The target is bacterial mannose-6-phosphate isomerase.

Target sequence: MKEHRPWGHYEILNNSHNYQLKLLTINPSESTSLQRHYKRAEHWIVLSGTATVTVGNKVVSVNKDDQLFIDKEMIHRISNMTDQPVEIIEVQTGDYFGEDDIERLCDKYGRP

Starting antibody Fv, each chain numbered sequentially: VH: EVQLQQSGPELVKPGASVKISCKASGYTFTYSEMNWMKQSPEKSLEWIGEIEPKDGKTTDNQKFKAKATLTVDKSSSTAYMQLKSLTSEDSAVYYCARSDLDYWGQGTSVTVSS VL: DIVLTQSPASLAVSLGQRATISCRASESVIFADYELLQWYQQKPGQPPKVLIYAASALLSGVPARFSGSGSGTDFSLNIHPVEEDDIAMYFCQQSKQDPYTFGGGTKLEIK

In silico complex, binder last:
């Protein structure tokens, strides 16, 4: 059950009323939108590859087994500036995980 | 909900040391670095450094490396900054702020008076 | 260190008009296509409050009359229309390179 996006794809591995678990795959040279969401926080664990991650006032390089926490309302983006796929486990926590909670601030692919 | 509560004002003599506390609540203390800033009387702001609560690792502004020592106590969710060998140039308001400088403490005034 | 130069140091603006504050960095603050330049508001007796990340991304809850622009080394904060609640000091800050540095501040007053 992969959901395709311009930057790659994700798969919802499990969910409940208070969490949603996703596997993200970011293709080489692609990135997610610069975005925030109001009703959930996110925990990321890098499974493979090297990602360039934007959170608030930082841009950091993260590798296998590195972890990041994205609080509610904090702007963030995952970029793959390498020639290999990046895989990330994302655990969403909070009360609501719908796609209509996402606000895109800047999107490489022109999505609203 | 996120709150950073700093210790109260300090009036100290030159050459003394002071230790400022910053108690965090409303989030998991070990998930975010703690930053420290100095605001001098002319209202300029300077970043002193940051500390990772998980392991106590710091990233310091070299200007303050001999002046300031950053520590944490995970059990009390409290960050500390010790300023030593105080001079009148250290008189300022000092702030703690969570990672990305999104939440700031109320500030601690330090006055060094001869 | 990256030096941030703000201008003007003080600005008096009539209610309802536009205030423009400039911030110039001594070297580029771009990394990975991200402007590592923030704007803060500090009201008298209060700590600074972040208004904008990434030169132009408003923090939630910040009024739409605030906007940020610029790239590389030249940045602006705009407030339009100016309201009494906007009387404050304004600072730019870069996080591209350690140590983080702040601009010298701009005091906004209502004339």
């Amino acid at each position: 059950m992969k959901e395709h996006r311009p930057w790659g794809h994700y798969e919802i591995l499990n969910n409940s009323h208070n969490y949603q678990l996703k596997l993200l795959t970011i293709n080489p040279s692609e990135s997610t939108s610069l975005q925030r969401h109001y009703k959930r926080a996110e925990h990321w664990i890098v499974l493979s590859g090297t990602a360039t991650v934007t959170v608030g006032n930082k841009v950091v390089s993260v590798n296998k087994d590195d972890q990041l926490f994205i609080d509610k309302e904090m702007i963030h983006r995952i970029s793959n500036m390498t020639d290999q796929p990046v895989e990330i486990i994302e655990v969403q926590t909070g009360d609501y995980f719908g796609e209509d909670d996402i606000e895109r601030l800047c999107d490489k692919y022109g999505r609203p | 909900e996120v709150q950073l509560q700093q210790s109260g004002p300090e009036l100290v003599k030159p050459g003394a040391s002071v230790k400022i506390s910053c108690k965090a609540s409303g989030y998991t203390f070990t998930y975010s670095e703690m930053n420290w800033m100095k605001q001098s009387p002319e209202k300029s702001l300077e970043w002193i450094g940051e500390i990772e609560p998980k392991d106590g690792k710091t990233t310091d502004n070299q200007k303050f490396k001999a002046k300031a020592t950053l520590t944490v106590d995970k059990s009390s969710s409290t960050a500390y900054m010790q300023l030593k060998s105080l001079t009148s140039e250290d008189s300022a308001v000092y702030y703690c702020a969570r990672s990305d400088l999104d939440y700031w403490g109320q500030g601690t005034s330090v006055t060094v008076s001869s | 260190d990256i030096v941030l130069t703000q201008s003007p140091a003080s600005l008096a603006v009539s209610l309802g008009q536009r205030a423009t504050i400039s911030c110039r960095a001594s070297e580029s603050v771009i990394f990975a296509d991200y402007e590592l330049l923030q704007w803060y508001q500090q009201k008298p007796g209060q700590p600074p409050k972040v208004l904008i990340y990434a030169a132009s991304a408003l923090l939630s809850g910040v009024p739409a009359r605030f906007s940020g622009s610029g790239s590389g080394t030249d940045f602006s904060l705009n407030i339009h229309p100016v309201e009494e609640d906007d009387i404050a000091m304004y600072f730019c800050q870069q996080s591209k390179q350690d140590p983080y540095t702040f601009g010298g501040g701009t005091k906004l007053e209502i004339k």

All structures and outcomes here come from comparing computer predictions of the interface, not from measurement.

## Mutant 1

Problem: Light L36 rests against target N57, K58 and V59, and light Y100 hydrogen-bonds to target K58. For predicted binding, is light L36→Y with light Y100→G an upgrade or a downgrade?

Solution: A large downgrade, so the starting design remains the incumbent. No reliable binding arrangement emerges. Crowding by the new tyrosine or loss of the hydrogen bond could be responsible.

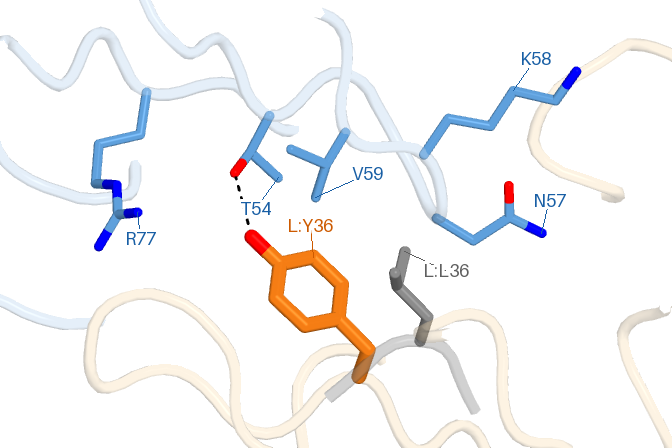
Light L36→Y, with the old side chain gray, the new one orange, and target T54, N57, K58, V59 and R77 blue. Throughout, dashed lines are the polar contacts of just the one model drawn; the description keeps to bonds found in a majority of the models.

## Mutant 2

Problem: Light S60 touches target Y38 and hydrogen-bonds to target E73. Does light S60→G, together with light L36→D beside target N57–V59, improve predicted binding?

Solution: No, it is a severe regression, and the antibody cannot be placed with confidence. Glycine removes a hydroxyl and aspartate puts charge where leucine packed; either might hurt.

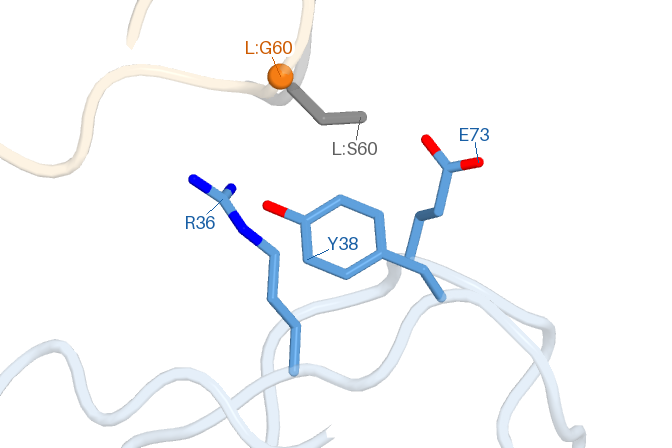
Light S60→G, overlaid on the incumbent's pose, near target R36, Y38 and E73.

## Mutant 3

Problem: Heavy Y31 lies against target H43 and F69, while light S95 touches target N57 and hydrogen-bonds to its backbone. Does heavy Y31→R with light S95→H favour or disfavour modelled binding?

Solution: It strongly disfavours it, leaving the pose uncertain. Histidine may be too large for the serine's niche, and arginine may replace an aromatic ring poorly.

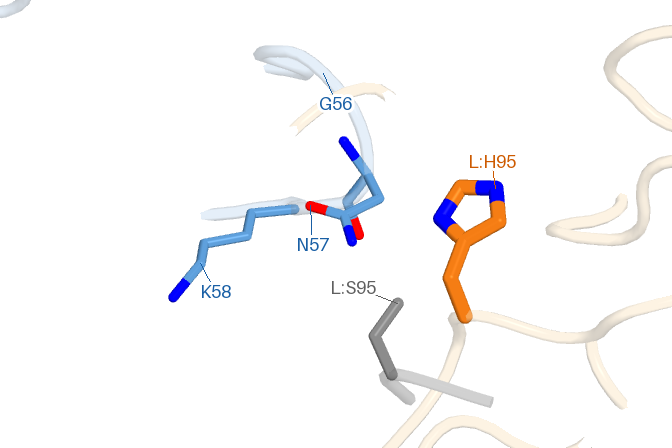
Light S95→H beside target G56, N57 and K58.

## Mutant 4

Problem: Heavy R98 forms a salt bridge with target D71. Is heavy R98→T a predicted upgrade or downgrade?

Solution: A downgrade. Threonine makes no lasting target contact, and packing elsewhere on target M74 and Y38 is lost. A short, neutral side chain probably cannot replace the charge pair that steadies this region.

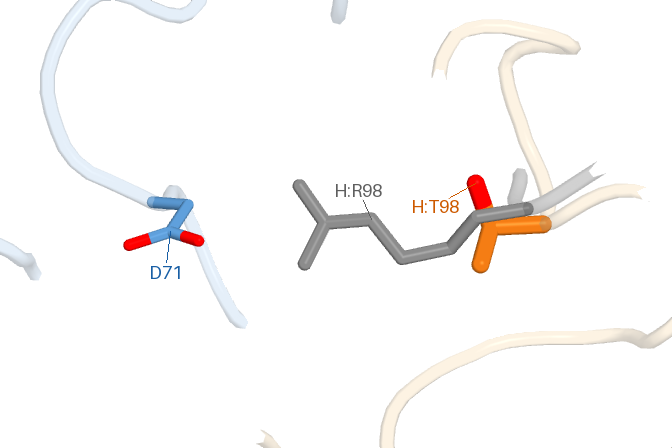
Heavy R98→T and target D71.

## Mutant 5

Problem: Heavy E33 only grazes target K58. Does heavy E33→T improve computed binding?

Solution: No, it is a major regression, with no dependable pose. So faint a contact does not explain the loss, although glutamate may attract the lysine from a distance.

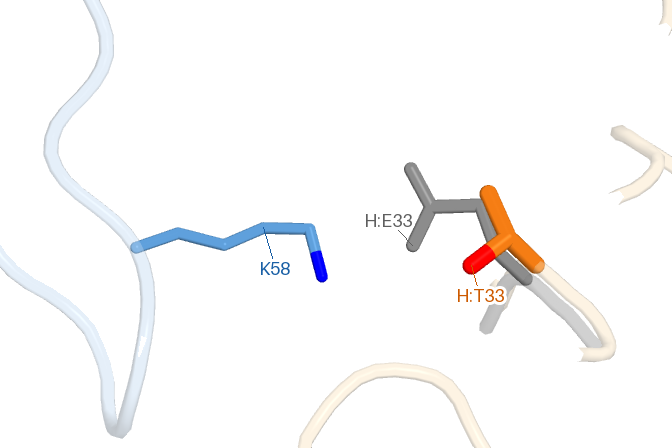
Heavy E33→T, overlaid on the incumbent's pose, near target K58.

## Mutant 6

Problem: Heavy D100 touches target G56 and N57, hydrogen-bonding to the latter's backbone, and light L36 covers target N57–V59. Is heavy D100→S with light L36→W expected to favour or disfavour binding?

Solution: The prediction is strongly unfavourable, and no convincing complex forms. Serine may fall short of the backbone, or tryptophan may crowd the same turn; their effects cannot be separated.

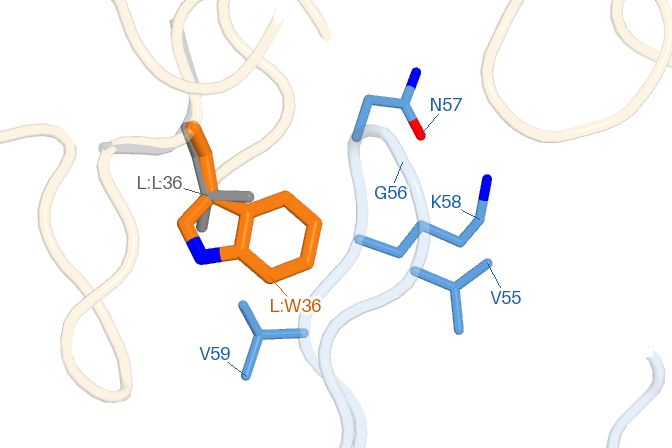
Light L36→W, overlaid on the incumbent's pose, along target V55–V59.

## Mutant 7

Problem: Heavy S32 has no stable target contact, and light Y100 hydrogen-bonds to target K58. For predicted binding, is heavy S32→H with light Y100→W an upgrade or a downgrade?

Solution: An upgrade, and both substitutions enter the incumbent. Heavy H32 touches and hydrogen-bonds to target D71. Light W100 packs against target K58, which gains a salt bridge with heavy E33. Histidine's longer reach and tryptophan's broad face against the lysine may both help, but neither can be credited alone.

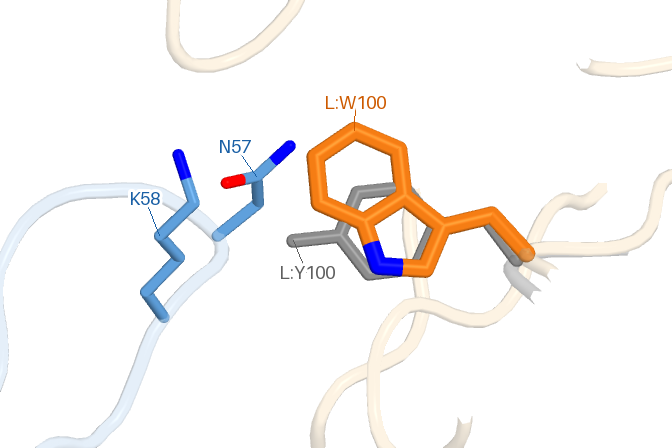
Light Y100→W beside target N57 and K58.

## Mutant 8

Problem: Heavy Y31 leans on target H43 and F69. Does heavy Y31→R by itself improve modelled binding?

Solution: No, it is a large regression. Arginine retains target F69 but loses H43, and the hydrogen bonding between heavy D100 and target N57 rearranges. Light A57 newly reaches target L105. The aromatic patch probably suits a ring better than a flexible, charged chain.

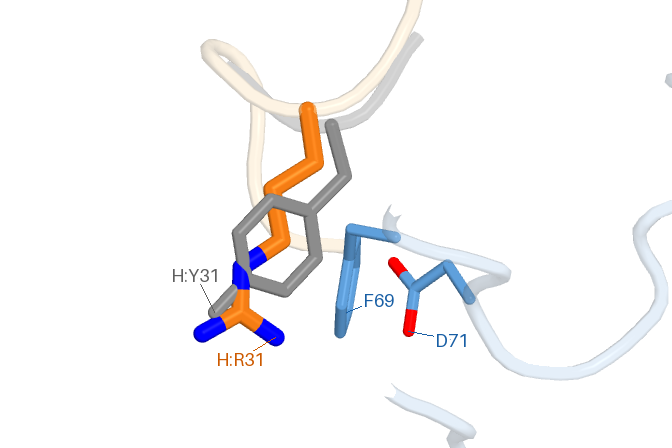
Heavy Y31→R near target F69 and D71, with the incumbent overlaid on the new pose.

## Mutant 9

Problem: Light Y34 nestles among target L34, T54, V59 and I75 and hydrogen-bonds to the backbone of target G56. Does light Y34→D favour or disfavour predicted binding?

Solution: It greatly disfavours it, and no trustworthy pose remains. A small, charged side chain likely cannot cover this mostly hydrophobic surface or reach as far as the tyrosine hydroxyl.

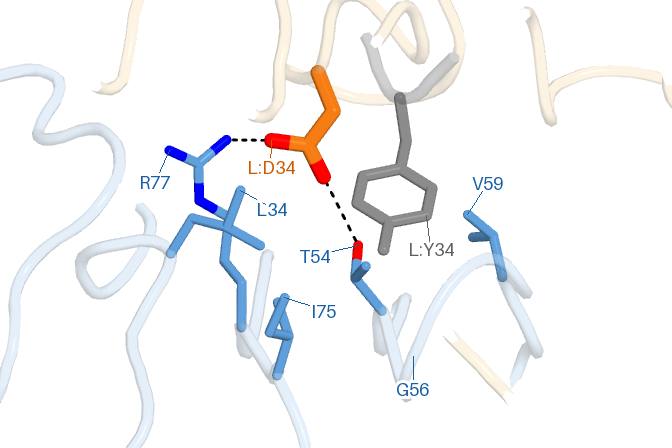
Light Y34→D among target L34, T54, G56, V59, I75 and R77.

## Mutant 10

Problem: Light S60 hydrogen-bonds to target E73, and light S95 to the backbone of target N57. Is light S60→D with light S95→T a computed upgrade or downgrade?

Solution: A downgrade. Light T95 preserves the serine's contacts, but light D60 trades target E73 for a backbone hydrogen bond with target E103, bringing negative charges close together. Light Y53 also leaves target G56. Repulsion is a plausible cause, though threonine's extra bulk may contribute.

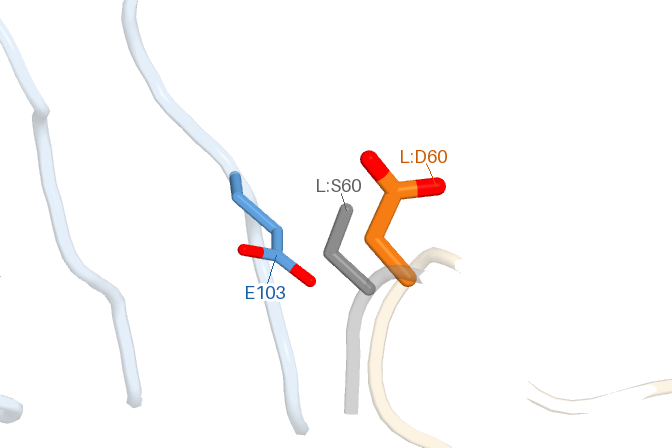
Light S60→D near target E103, with the incumbent overlaid on the new pose.

## Mutant 11

Problem: Light D33 just brushes target R77. Is light D33→V expected to improve binding?

Solution: No, a steep regression is predicted, with the docking unresolved. The slight contact offers little explanation; aspartate may supply charge attraction or support the shape of its own loop.

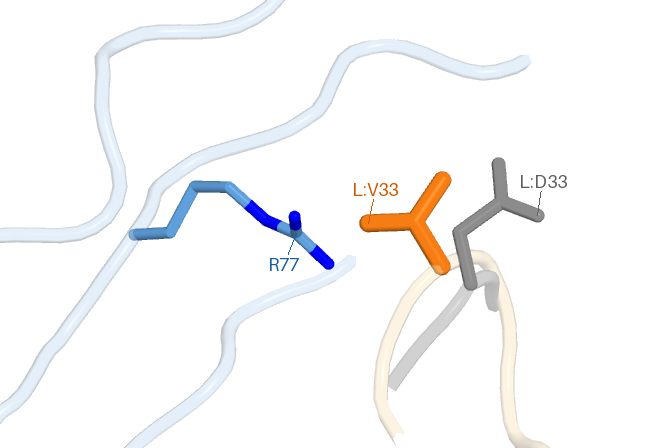
Light D33→V, overlaid on the incumbent's pose, near target R77.

## Mutant 12

Problem: Light Y34 spans the patch around target L34 and V59 and bonds to the backbone of target G56. Does light Y34→L favour or disfavour modelled binding?

Solution: It strongly disfavours it. Leucine meets only target T54 and R77, the backbone bond disappears, and the antibody shifts, separating heavy Y31 from target H43. Hydrophobicity alone seems insufficient without tyrosine's ring and hydroxyl.

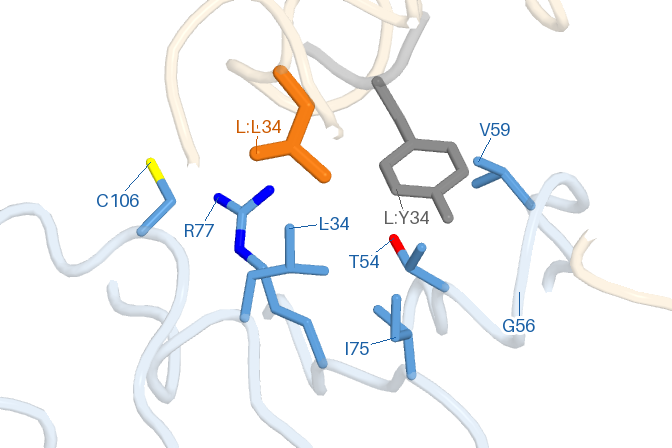
Light Y34→L among target L34, T54, G56, V59, I75 and R77.

## Mutant 13

Problem: Light A32 hydrogen-bonds through its backbone to target R77. For predicted binding, is light A32→G an upgrade or a downgrade?

Solution: Neither; it is a sideways move, and the incumbent keeps alanine. Glycine has no persistent target contact, but light D33 gains a salt bridge with target R77, perhaps offsetting the lost bond.

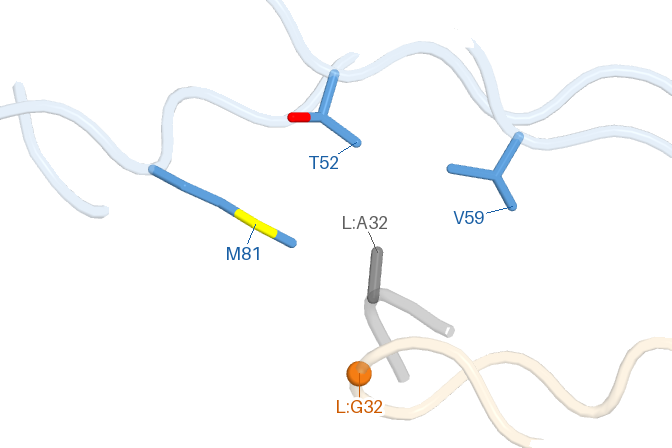
Light A32→G near target T52, V59 and M81.

## Mutant 14

Problem: Light F31 sits against target V59. Does light F31→L improve computed binding?

Solution: No, it is a regression. Leucine still touches target V59, so the local contact does not explain the result. Distant changes may matter: heavy Y103 gains a hydrogen bond to target E73, but heavy Y31 and D100 lose packing on target H43 and N57, respectively.

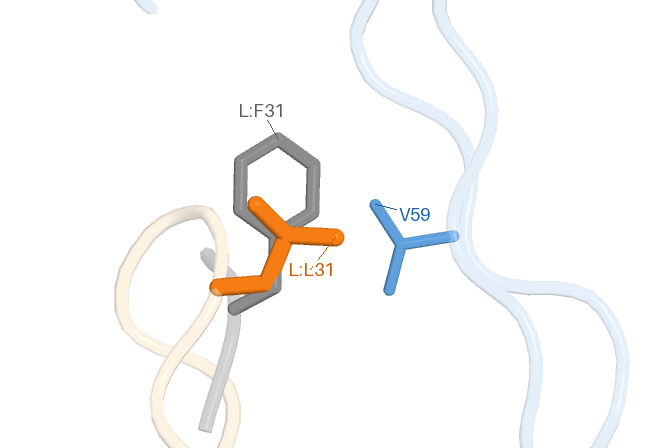
Light F31→L beside target V59.

## Mutant 15

Problem: The incumbent still presents light F31 to target V59. Does light F31→A favour or disfavour predicted binding?

Solution: It favours it, and the substitution joins the incumbent. Alanine also reaches target V59, with no new contacts to explain the gain. The ring appears dispensable, and a methyl group may fit more easily than either phenylalanine or branched leucine.

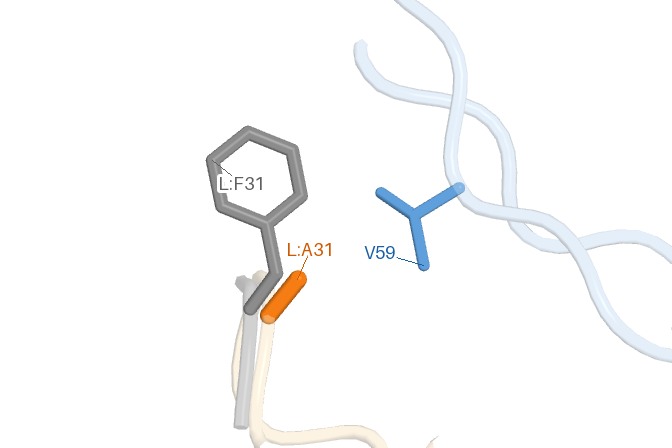
Light F31→A beside target V59.

## Mutant 16

Problem: Heavy Y31 contacts target H43 and F69, while light Y34 contacts target L34, T54, G56 and V59. Is heavy Y31→R with light Y34→D a predicted upgrade or downgrade on this incumbent?

Solution: A downgrade. Heavy R31 keeps only target F69. Light D34 hydrogen-bonds to target T54 and forms a salt bridge with target R77, but heavy R98 loses its bridge to target D71. The new polar contacts apparently cannot repay that loss and the missing aromatic packing.

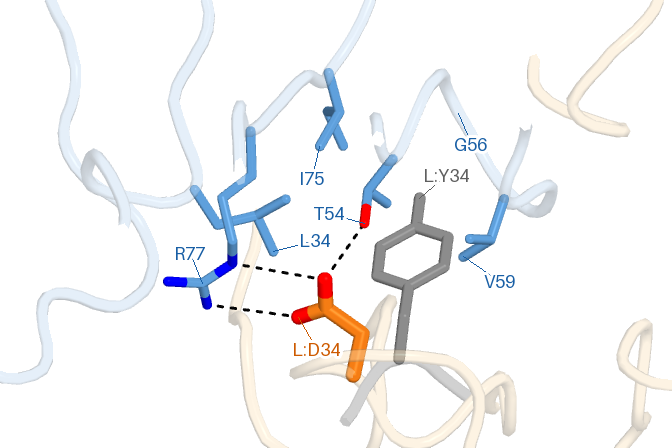
Light Y34→D among target L34, T54, G56, V59, I75 and R77.

## Mutant 17

Problem: Heavy D102 scarcely meets target M74, and light L36 lies along target N57–V59. Does heavy D102→Y with light L36→I improve modelled binding?

Solution: No, it is a large regression. Heavy Y102 finds no steady target partner, light I36 retains only target V59, and heavy R98 parts from target D71. Isoleucine's different branching may fit poorly, or tyrosine may disturb the heavy loop.

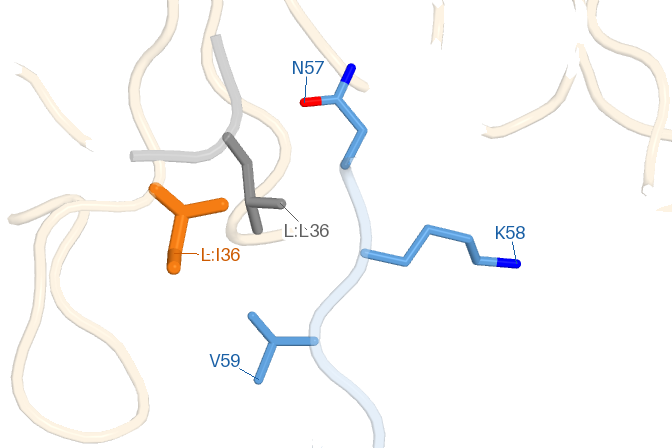
Light L36→I beside target N57, K58 and V59.

## What the target wants

The best design carries heavy S32→H, light Y100→W and light F31→A. It is predicted to bind far better than the starting antibody, with moderate confidence in the modelled interface.

Final sequence: VH: EVQLQQSGPELVKPGASVKISCKASGYTFTYHEMNWMKQSPEKSLEWIGEIEPKDGKTTDNQKFKAKATLTVDKSSSTAYMQLKSLTSEDSAVYYCARSDLDYWGQGTSVTVSS VL: DIVLTQSPASLAVSLGQRATISCRASESVIAADYELLQWYQQKPGQPPKVLIYAASALLSGVPARFSGSGSGTDFSLNIHPVEEDDIAMYFCQQSKQDPWTFGGGTKLEIK

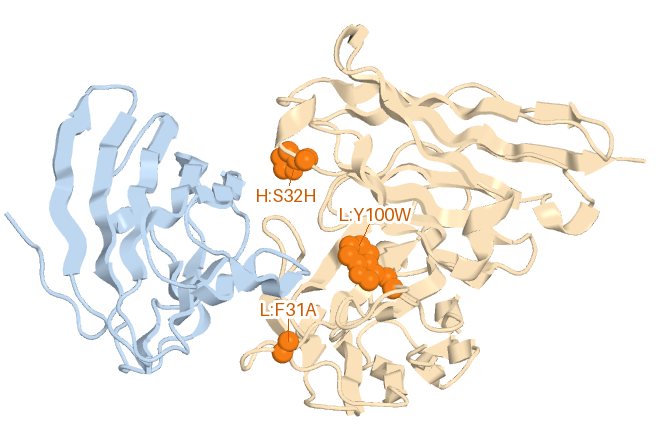
The final complex, with the target pale blue, the antibody pale orange and the substituted side chains as orange spheres.

The predictions favour a close fit around target G56–V59, supplied by light Y34, light L36, light S95 and heavy D100. The case for tyrosine at light 34 is direct, whereas the other positions change only in paired substitutions. Nearby, light 31 does best with alanine.

They also favour aromatic heavy Y31 against target H43 and F69, positive heavy R98 opposite target D71, and acidic heavy E33 and light D33 near target K58 and R77, respectively. Heavy H32 and light W100, tested together, add contact with target D71 and K58.

The predictions argue against replacing heavy Y31 or light Y34, and against neutralising charged residues merely because their contacts look faint. More tentatively, they discourage reshaping light L36, enlarging light S95 or placing an acid near target E103.